Nanobody substitutions against a Beijerinckiaceae polyhydroxyalkanoic acid synthase

The starting design is a 116-residue nanobody (VHH) that sits across helices and loops of a polyhydroxyalkanoic acid synthase from Beijerinckiaceae, using all three CDRs and part of its framework. All structures and binding effects described here are predicted by computation, and none is measured in a laboratory.

Target sequence, possibly a single domain of the protein: MSRSITMSFPHELGIAEAKRRIGERFDLLKREYVDKVGKADIAWVGDTAHLDVSALGQRATAEIEVKAADIRVEVHLPWLLAAMASKVEGLLKSNAQDTLRIGTTKKV

Starting design: QVQLVESGGGLVQPRGSLRLSCAASGFIDSIWIMSWYRQAPGKEREMVSTILIDDGRTNYSDSVKGRFTISRDNAKNTVYLHMNSLKPEDTAVYYCNAITTYGAPWGQGTQVTVSS

This is the structural model for those sequences.
Amino acid sequence: MSRSITMSFPHELGIAEAKRRIGERFDLLKREYVDKVGKADIAWVGDTAHLDVSALGQRATAEIEVKAADIRVEVHLPWLLAAMASKVEGLLKSNAQDTLRIGTTKKV
Amino acid sequence: QVQLVESGGGLVQPRGSLRLSCAASGFIDSIWIMSWYRQAPGKEREMVSTILIDDGRTNYSDSVKGRFTISRDNAKNTVYLHMNSLKPEDTAVYYCNAITTYGAPWGQGTQVTVSS
């Protein structure tokens, strides 16, 4: 049975910078988790990213809607991964915090 | 960190059997999923089998379904691949992979050779 996870995360970056950081974070996670075991793609439609991940013989999708002060993340898990929804939520929270809140938009 | 060590590879006759082991160490409580992959010379690494650690659900590629079985020893943090009815096409380096909270480490691989 499939399962959806929905989460929201506040940010102070503005839309353009949030989108840029989401793209960078996607590339990092793709290299860390997916590149030797599957494929992952991101496509933007306006301020919403559509993610498509295939690995472990399964396919997962996600949408990230970027607003001025928050993002809304929705993840659609296939049946094999649905039992791991709480672990996926934890990974999403950790990565959202790293992407959106690490003190500032600026690094030297 | 999680470290993975594969063992059990070797030379085997067609239609023979072999059992591979993948022992996990380190932050083993962070492991969500363990999988076997294989890579034959000149080919891309492909999924063979996967097992969810807490749930026990399994998945198999079509090429091994009915011949290979993945299982886990709860006490030893070890995952096995029981390979039966082996074919020359199964010749490859077999790799263990874990999906964890902190990343997706790989073992160094173990060679399986099915002679004709």
């Amino acid at each position: 049975m499939s399962r959806s996870i929905t989460m929201s995360f506040p940010h102070e970056l503005g839309i353009a910078e949030a989108k840029r950081r989401i793209g960078e974070r996607f590339d990092l996670l793709k290299r860390e988790y997916v590149d030797k075991v599957g494929k992952a793609d991101i496509a933007w439609v306006g301020d919403t990213a559509h993610l498509d991940v295939s690995a472990l013989g399964q396919r997962a999708t996600a949408e990230i809607e970027v607003k001025a002060a928050d993002i809304r993340v929705e993840v659609h898990l296939p049946w094999l991964l649905a039992a791991m929804a709480s672990k996926v939520e934890g990974l999403l929270k950790s990565n959202a915090q790293d992407t959106l809140r690490i003190g500032t938009t600026k690094k030297v | 960190q999680v470290q993975l060590v594969e063992s059990g590879g070797g030379l085997v006759q067609p239609r023979g059997s072999l059992r591979l082991s993948c022992a996990a160490s380190g932050f083993i409580d962070s492991i969500w999923i363990m999988s076997w992959y294989r890579q034959a010379p000149g080919k891309e690494r492909e999924m063979v089998s996967t097992i969810l650690i807490d749930d026990g659900r399994t998945n198999y590629s079509d090429s091994v379904k009915g011949r290979f079985t993945i299982s886990r020893d709860n006490a030893k943090n070890t995952v096995y691949l029981h390979m039966n009815s082996l074919k020359p096409e199964d010749t490859a380096v077999y790799y263990c992979n874990a999906i964890t909270t902190y990343g997706a480490p790989w073992g160094q691989g173990t060679q399986v050779t099915v002679s004709s």

Numbering is sequential along each chain and follows no antibody scheme. In CDR1, W32 rests against target M84, K87 and L91, and I33 against target L56 and M84. In CDR2, T50 and L52 meet target L80, L52 also reaches target M84, D54 forms a salt bridge with target K87, and R57 lies against target W79 and hydrogen bonds to its backbone. CDR3 gathers around target Y33, which touches binder I99 and A104 and hydrogen bonds with the backbone of binder T100, T101 and G103. From the framework, Y37 meets target V37, M47 meets target L56, and W106 covers target K36 and V37.

Each design is made from the best one so far, called the template, and compared with it. Substitutions are always in the binder.

1. L52→E is predicted to be severely damaging. The leucine lies against target L80 and M84, and with glutamate the nanobody has no reliable placement. This template probably depends on the leucine to cover that hydrophobic patch, a job for which a charged side chain is poorly suited.

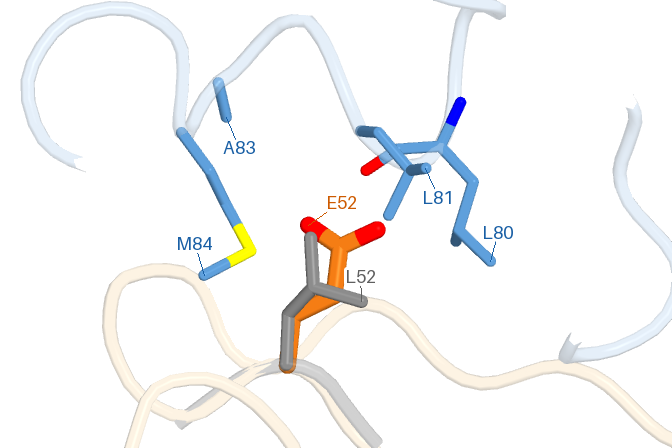
L52→E laid onto the template's pose near target L80, L81, A83 and M84, with the old side chain gray, the new one orange and target residues blue. Only one of the repeated predictions is pictured each time, with dashes for its possible hydrogen bonds; the description keeps to bonds found in a majority of the models.

2. T101→D leaves computed binding about level. Both residues hydrogen bond to target Y33 through the binder's backbone, which may be why the side chain matters little here. The starting design remains the template.

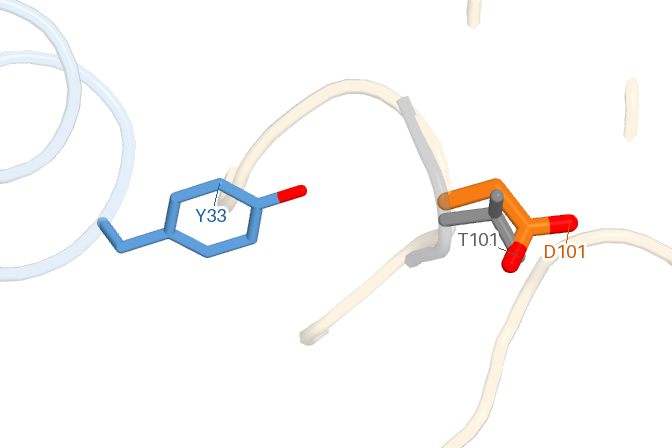
T101→D beside target Y33.

3. T101→D/A104→S is predicted to be tolerated, with no clear gain. D101 keeps the backbone bond to target Y33. Serine, small like alanine, still fits against that ring and adds a backbone-to-backbone hydrogen bond with target E32, while binder I99 now reaches target L56. The added contacts do not lift the ranking, and the pair is not kept.

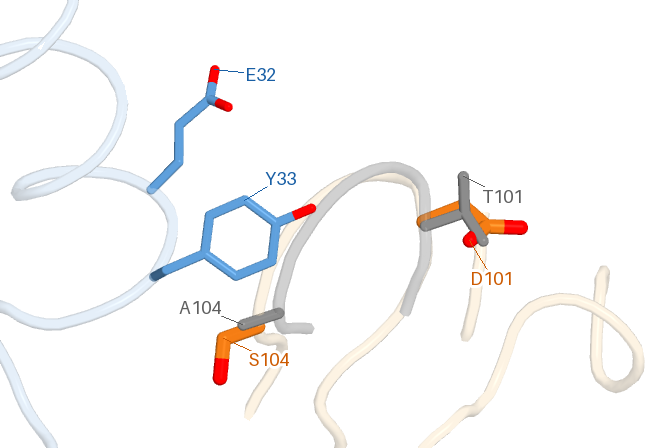
T101→D/A104→S with target E32 and Y33.

4. L52→H ranks far lower. No dependable binding arrangement is found once the leucine against target L80 and M84 is replaced. Histidine is more polar and differently shaped, so the result again suggests that this template needs hydrophobic cover on the patch.

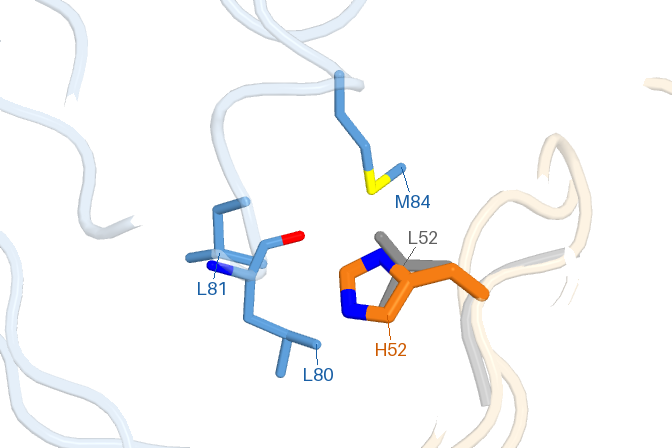
L52→H laid onto the template's pose near target L80, L81 and M84.

5. With D54→N/G103→K, predicted affinity is essentially unchanged. Neutral asparagine gives up the salt bridge and only grazes target K87. At 103, the backbone bond to target Y33 gives way to lysine resting against target E32, and the backbone of binder A104 gains a hydrogen bond to that glutamate. Losses and gains may cancel, or each may be minor. The template stays.

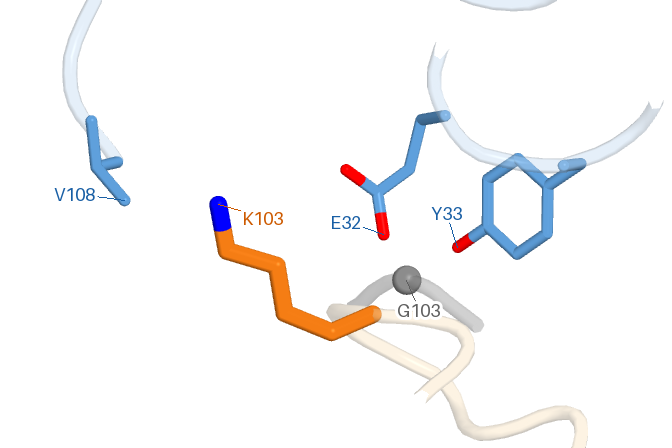
G103→K with target E32, Y33 and V108.

6. T50→F is predicted to be advantageous. Threonine contacts only target L80, whereas the phenyl ring spans target L56, L80 and L81. A large nonpolar side chain plausibly buries this cluster of loop leucines more fully. The gain comes even though binder L52 loses its close contact with target L80 and M84, and binder R57 no longer lies against target W79. This design becomes the template.

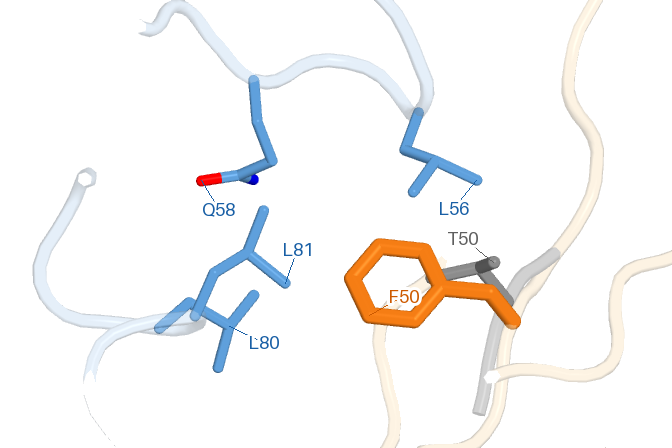
T50→F among target L56, Q58, L80 and L81.

7. Computed binding goes up with L52→E/R57→I. In this template L52 only brushes target L80, L81 and M84, and the glutamate settles against M84, presumably through its methylene groups. R57 leans on target L80, which isoleucine hardly reaches. Binder A104 also gains a backbone-to-backbone bond with target E32. Neither substitution can be credited alone, but the contrast with design 1 suggests that F50 has taken over the hydrophobic role of L52. Both are carried forward.

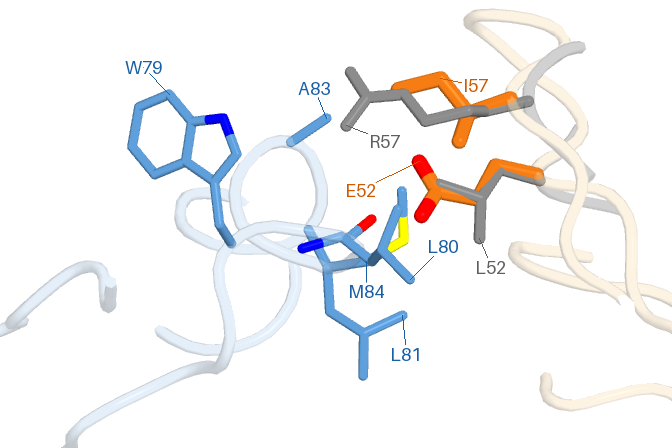
L52→E/R57→I with target W79, L80, L81, A83 and M84.

8. F50→T/A104→F brings a large predicted loss, and the complex cannot be modelled with confidence. The first substitution removes the ring lying on target L56 and L81. The second adds bulk where alanine fits against target Y33 and bonds to the backbone of target E32. Either could be responsible.

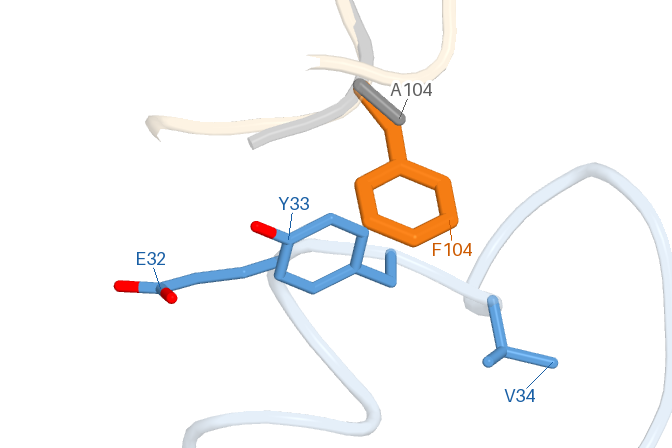
A104→F laid onto the template's pose near target E32, Y33 and V34.

9. A104→F alone sharply decreases predicted affinity. Even with F50 present, no reliable pose emerges, so this substitution could account for the previous result by itself. Alanine and, in design 3, serine both fit beside target Y33 and allow the backbone bond to target E32. A phenyl ring probably needs more room than that close approach leaves.

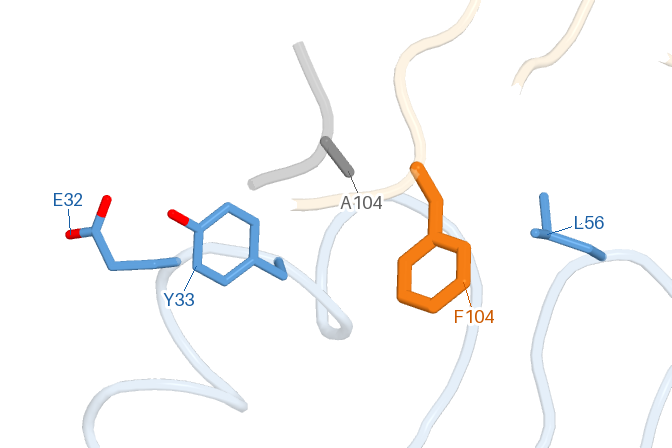
A104→F with target E32, Y33 and L56.

10. F50→M/D54→S ranks far below the template and has no convincing placement. Flexible methionine replaces the flat ring on target L56 and L81, and serine cannot form the salt bridge to target K87. Design 5 tolerates losing that bridge, which points tentatively to position 50, though its template and accompanying substitution differ.

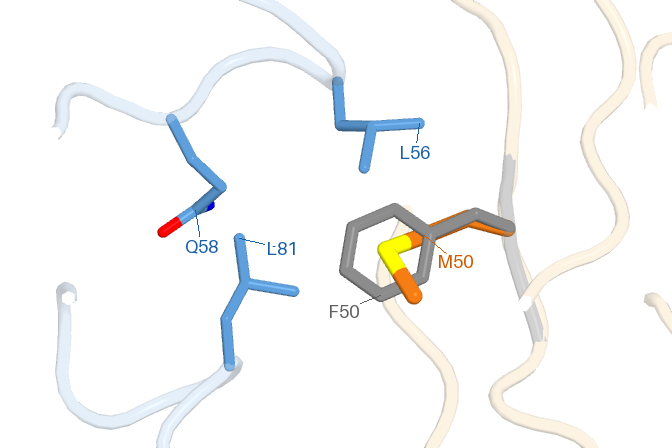
F50→M laid onto the template's pose near target L56, Q58 and L81.

11. With S35→G/D55→E, computed binding goes down steeply. S35 only skims target L56, and glycine makes no lasting contact, while either acid at 55 stays at the fringe of target A83. These contacts do not explain so large a loss. One possibility is that glycine loosens the nanobody's own structure at the end of CDR1.

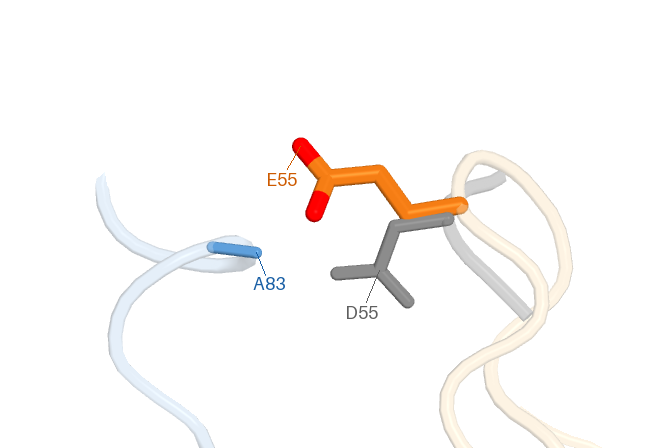
D55→E beside target A83.

12. N59→D/T100→S is predicted to be highly damaging, leaving the pose uncertain. N59 rests on target L80, so aspartate would put a charge against a hydrophobic side chain. T100 bonds to target Y33 through its backbone, and its branched side chain may help shape CDR3 in a way serine cannot. The two effects are not separated here.

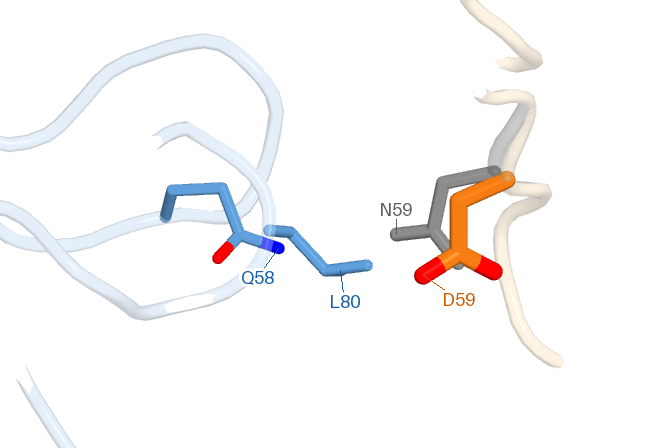
N59→D laid onto the template's pose near target Q58 and L80.

13. G103→T/A104→N gives a heavy predicted loss, with no trustworthy model of the complex. In the template, the G103 backbone bonds to target Y33, and A104 touches that ring while bonding to the backbone of target E32. Asparagine may be too large at 104, and branched threonine may restrict the loop at 103, although design 5 shows that glycine is not always required.

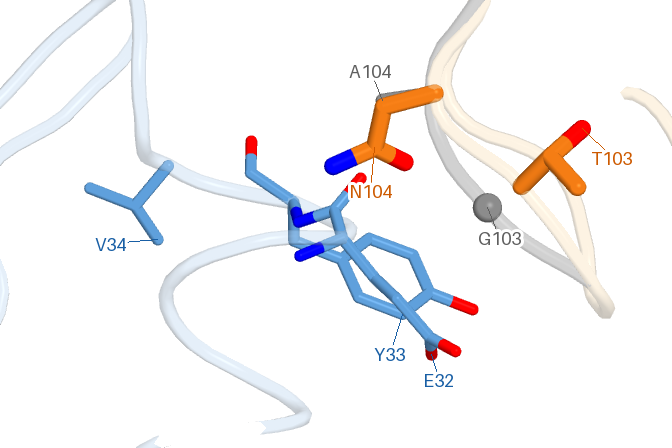
G103→T/A104→N laid onto the template's pose near target E32, Y33 and V34.

14. D55→G/T101→E ranks lower. Glycine loses only a marginal contact with target A83. E101 keeps the backbone bond to target Y33, and the backbone of binder Y102 adds another. The contacts offer no clear cause, though both designs that replace D55 lose ground, so it may help organize CDR2.

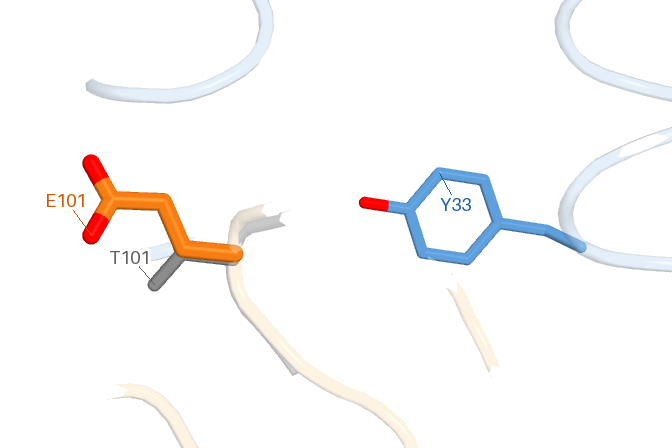
T101→E beside target Y33.

15. Predicted affinity decreases greatly with I99→F/G103→M, and the nanobody finds no well-defined position. I99 lies against target Y33 and L56, where a rigid aromatic ring may not fit. Methionine could also disturb the backbone bond from 103 to target Y33, but the earlier tolerance of a long lysine there makes position 99 the likelier cause.

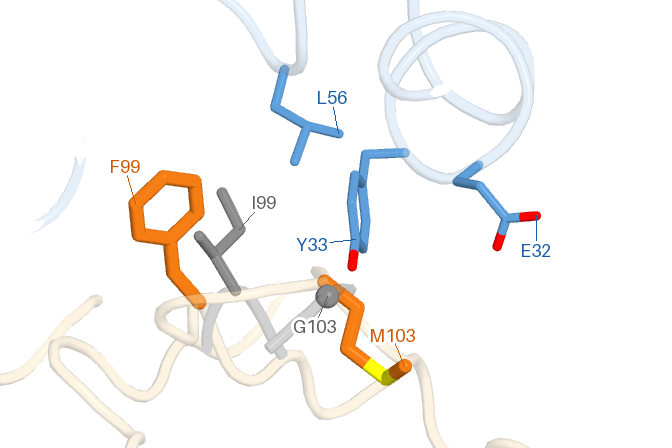
I99→F/G103→M with target E32, Y33 and L56.

16. I99→D is a large predicted loss and yields no reliable pose. Aspartate is short and charged, so it probably both gives up the nonpolar contact with target Y33 and L56 and pays a cost for shedding water between them.

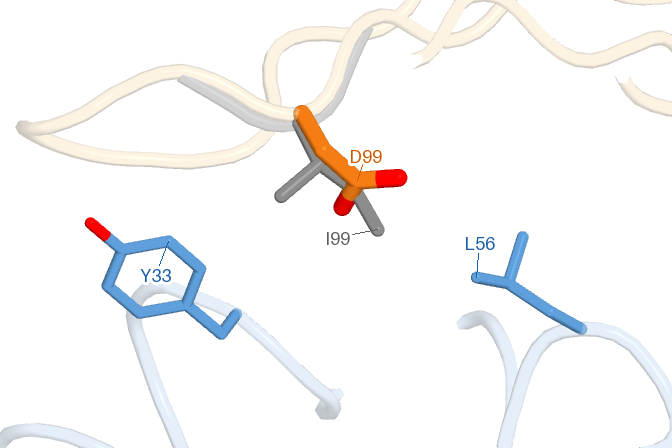
I99→D laid onto the template's pose near target Y33 and L56.

17. F50→Y/I99→W ranks much lower, again without a dependable placement. Tyrosine adds a polar hydroxyl to the ring that contacts target L56 and L81. Tryptophan is far bulkier than the isoleucine against target Y33 and L56. Crowding at 99 would agree with design 15, but neither design isolates it.

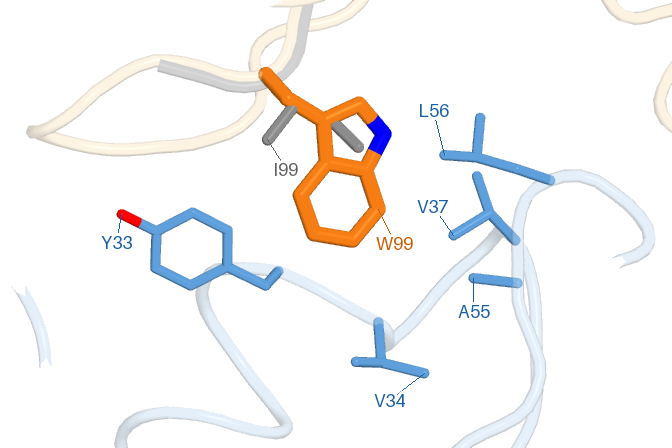
I99→W laid onto the template's pose near target Y33, V34, V37, A55 and L56.

18. S35→A/T101→D is a predicted gain. Local contacts hardly change: alanine, like serine, only skims target L56, and D101 keeps the backbone bond to target Y33. Elsewhere, binder W32 gains contact with target V88 and binder R45 with target K36, while binder I99 leaves target L56, suggesting a small shift in seating. T101→D is neutral in design 2, which hints at a role for the alanine, but that comparison uses another template. Both substitutions are kept.

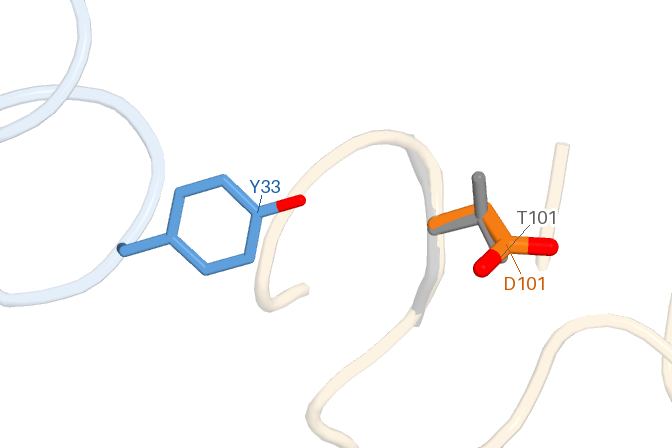
T101→D beside target Y33.

Design 18 is the best overall. It carries S35→A/T50→F/L52→E/R57→I/T101→D, ranks far higher than the starting design, and has a confidently predicted interface.

Final design: QVQLVESGGGLVQPRGSLRLSCAASGFIDSIWIMAWYRQAPGKEREMVSFIEIDDGITNYSDSVKGRFTISRDNAKNTVYLHMNSLKPEDTAVYYCNAITDYGAPWGQGTQVTVSS

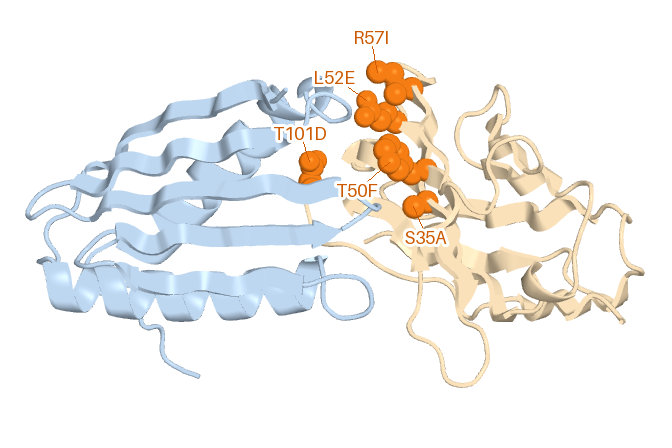
The whole final complex, with the target pale blue, the binder pale orange and the side chains that differ from the start as orange spheres.

The predictions favor a binder that gives hydrophobic cover to target L56, L80 and L81. Phenylalanine at binder position 50 provides it and is the only substitution to give a gain by itself, with binder M47 and N59 touching the same patch. Without that ring, glutamate or histidine in place of L52 is strongly disfavored. With it, glutamate is part of a gain alongside I57.

Around target E32 and Y33, the predictions favor a close-fitting CDR3 with isoleucine at 99, a small residue such as alanine at 104, and backbone hydrogen bonds from 100, 101 and 103. Position 101 accepts threonine or aspartate. Binder W32 and I33 near target M84, and binder Y37, R45 and W106 near target K36 and V37, complete the modelled interface, though none is varied here. Binder D54 retains its salt bridge to target K87, but the need for it is unproven.

The clearest things to avoid are aspartate at binder position 99 and a bulky ring at 104. On the weaker evidence of paired substitutions, the predictions also disfavor aromatics at 99, replacing F50 or D55, glycine at 35, and N59→D together with T100→S.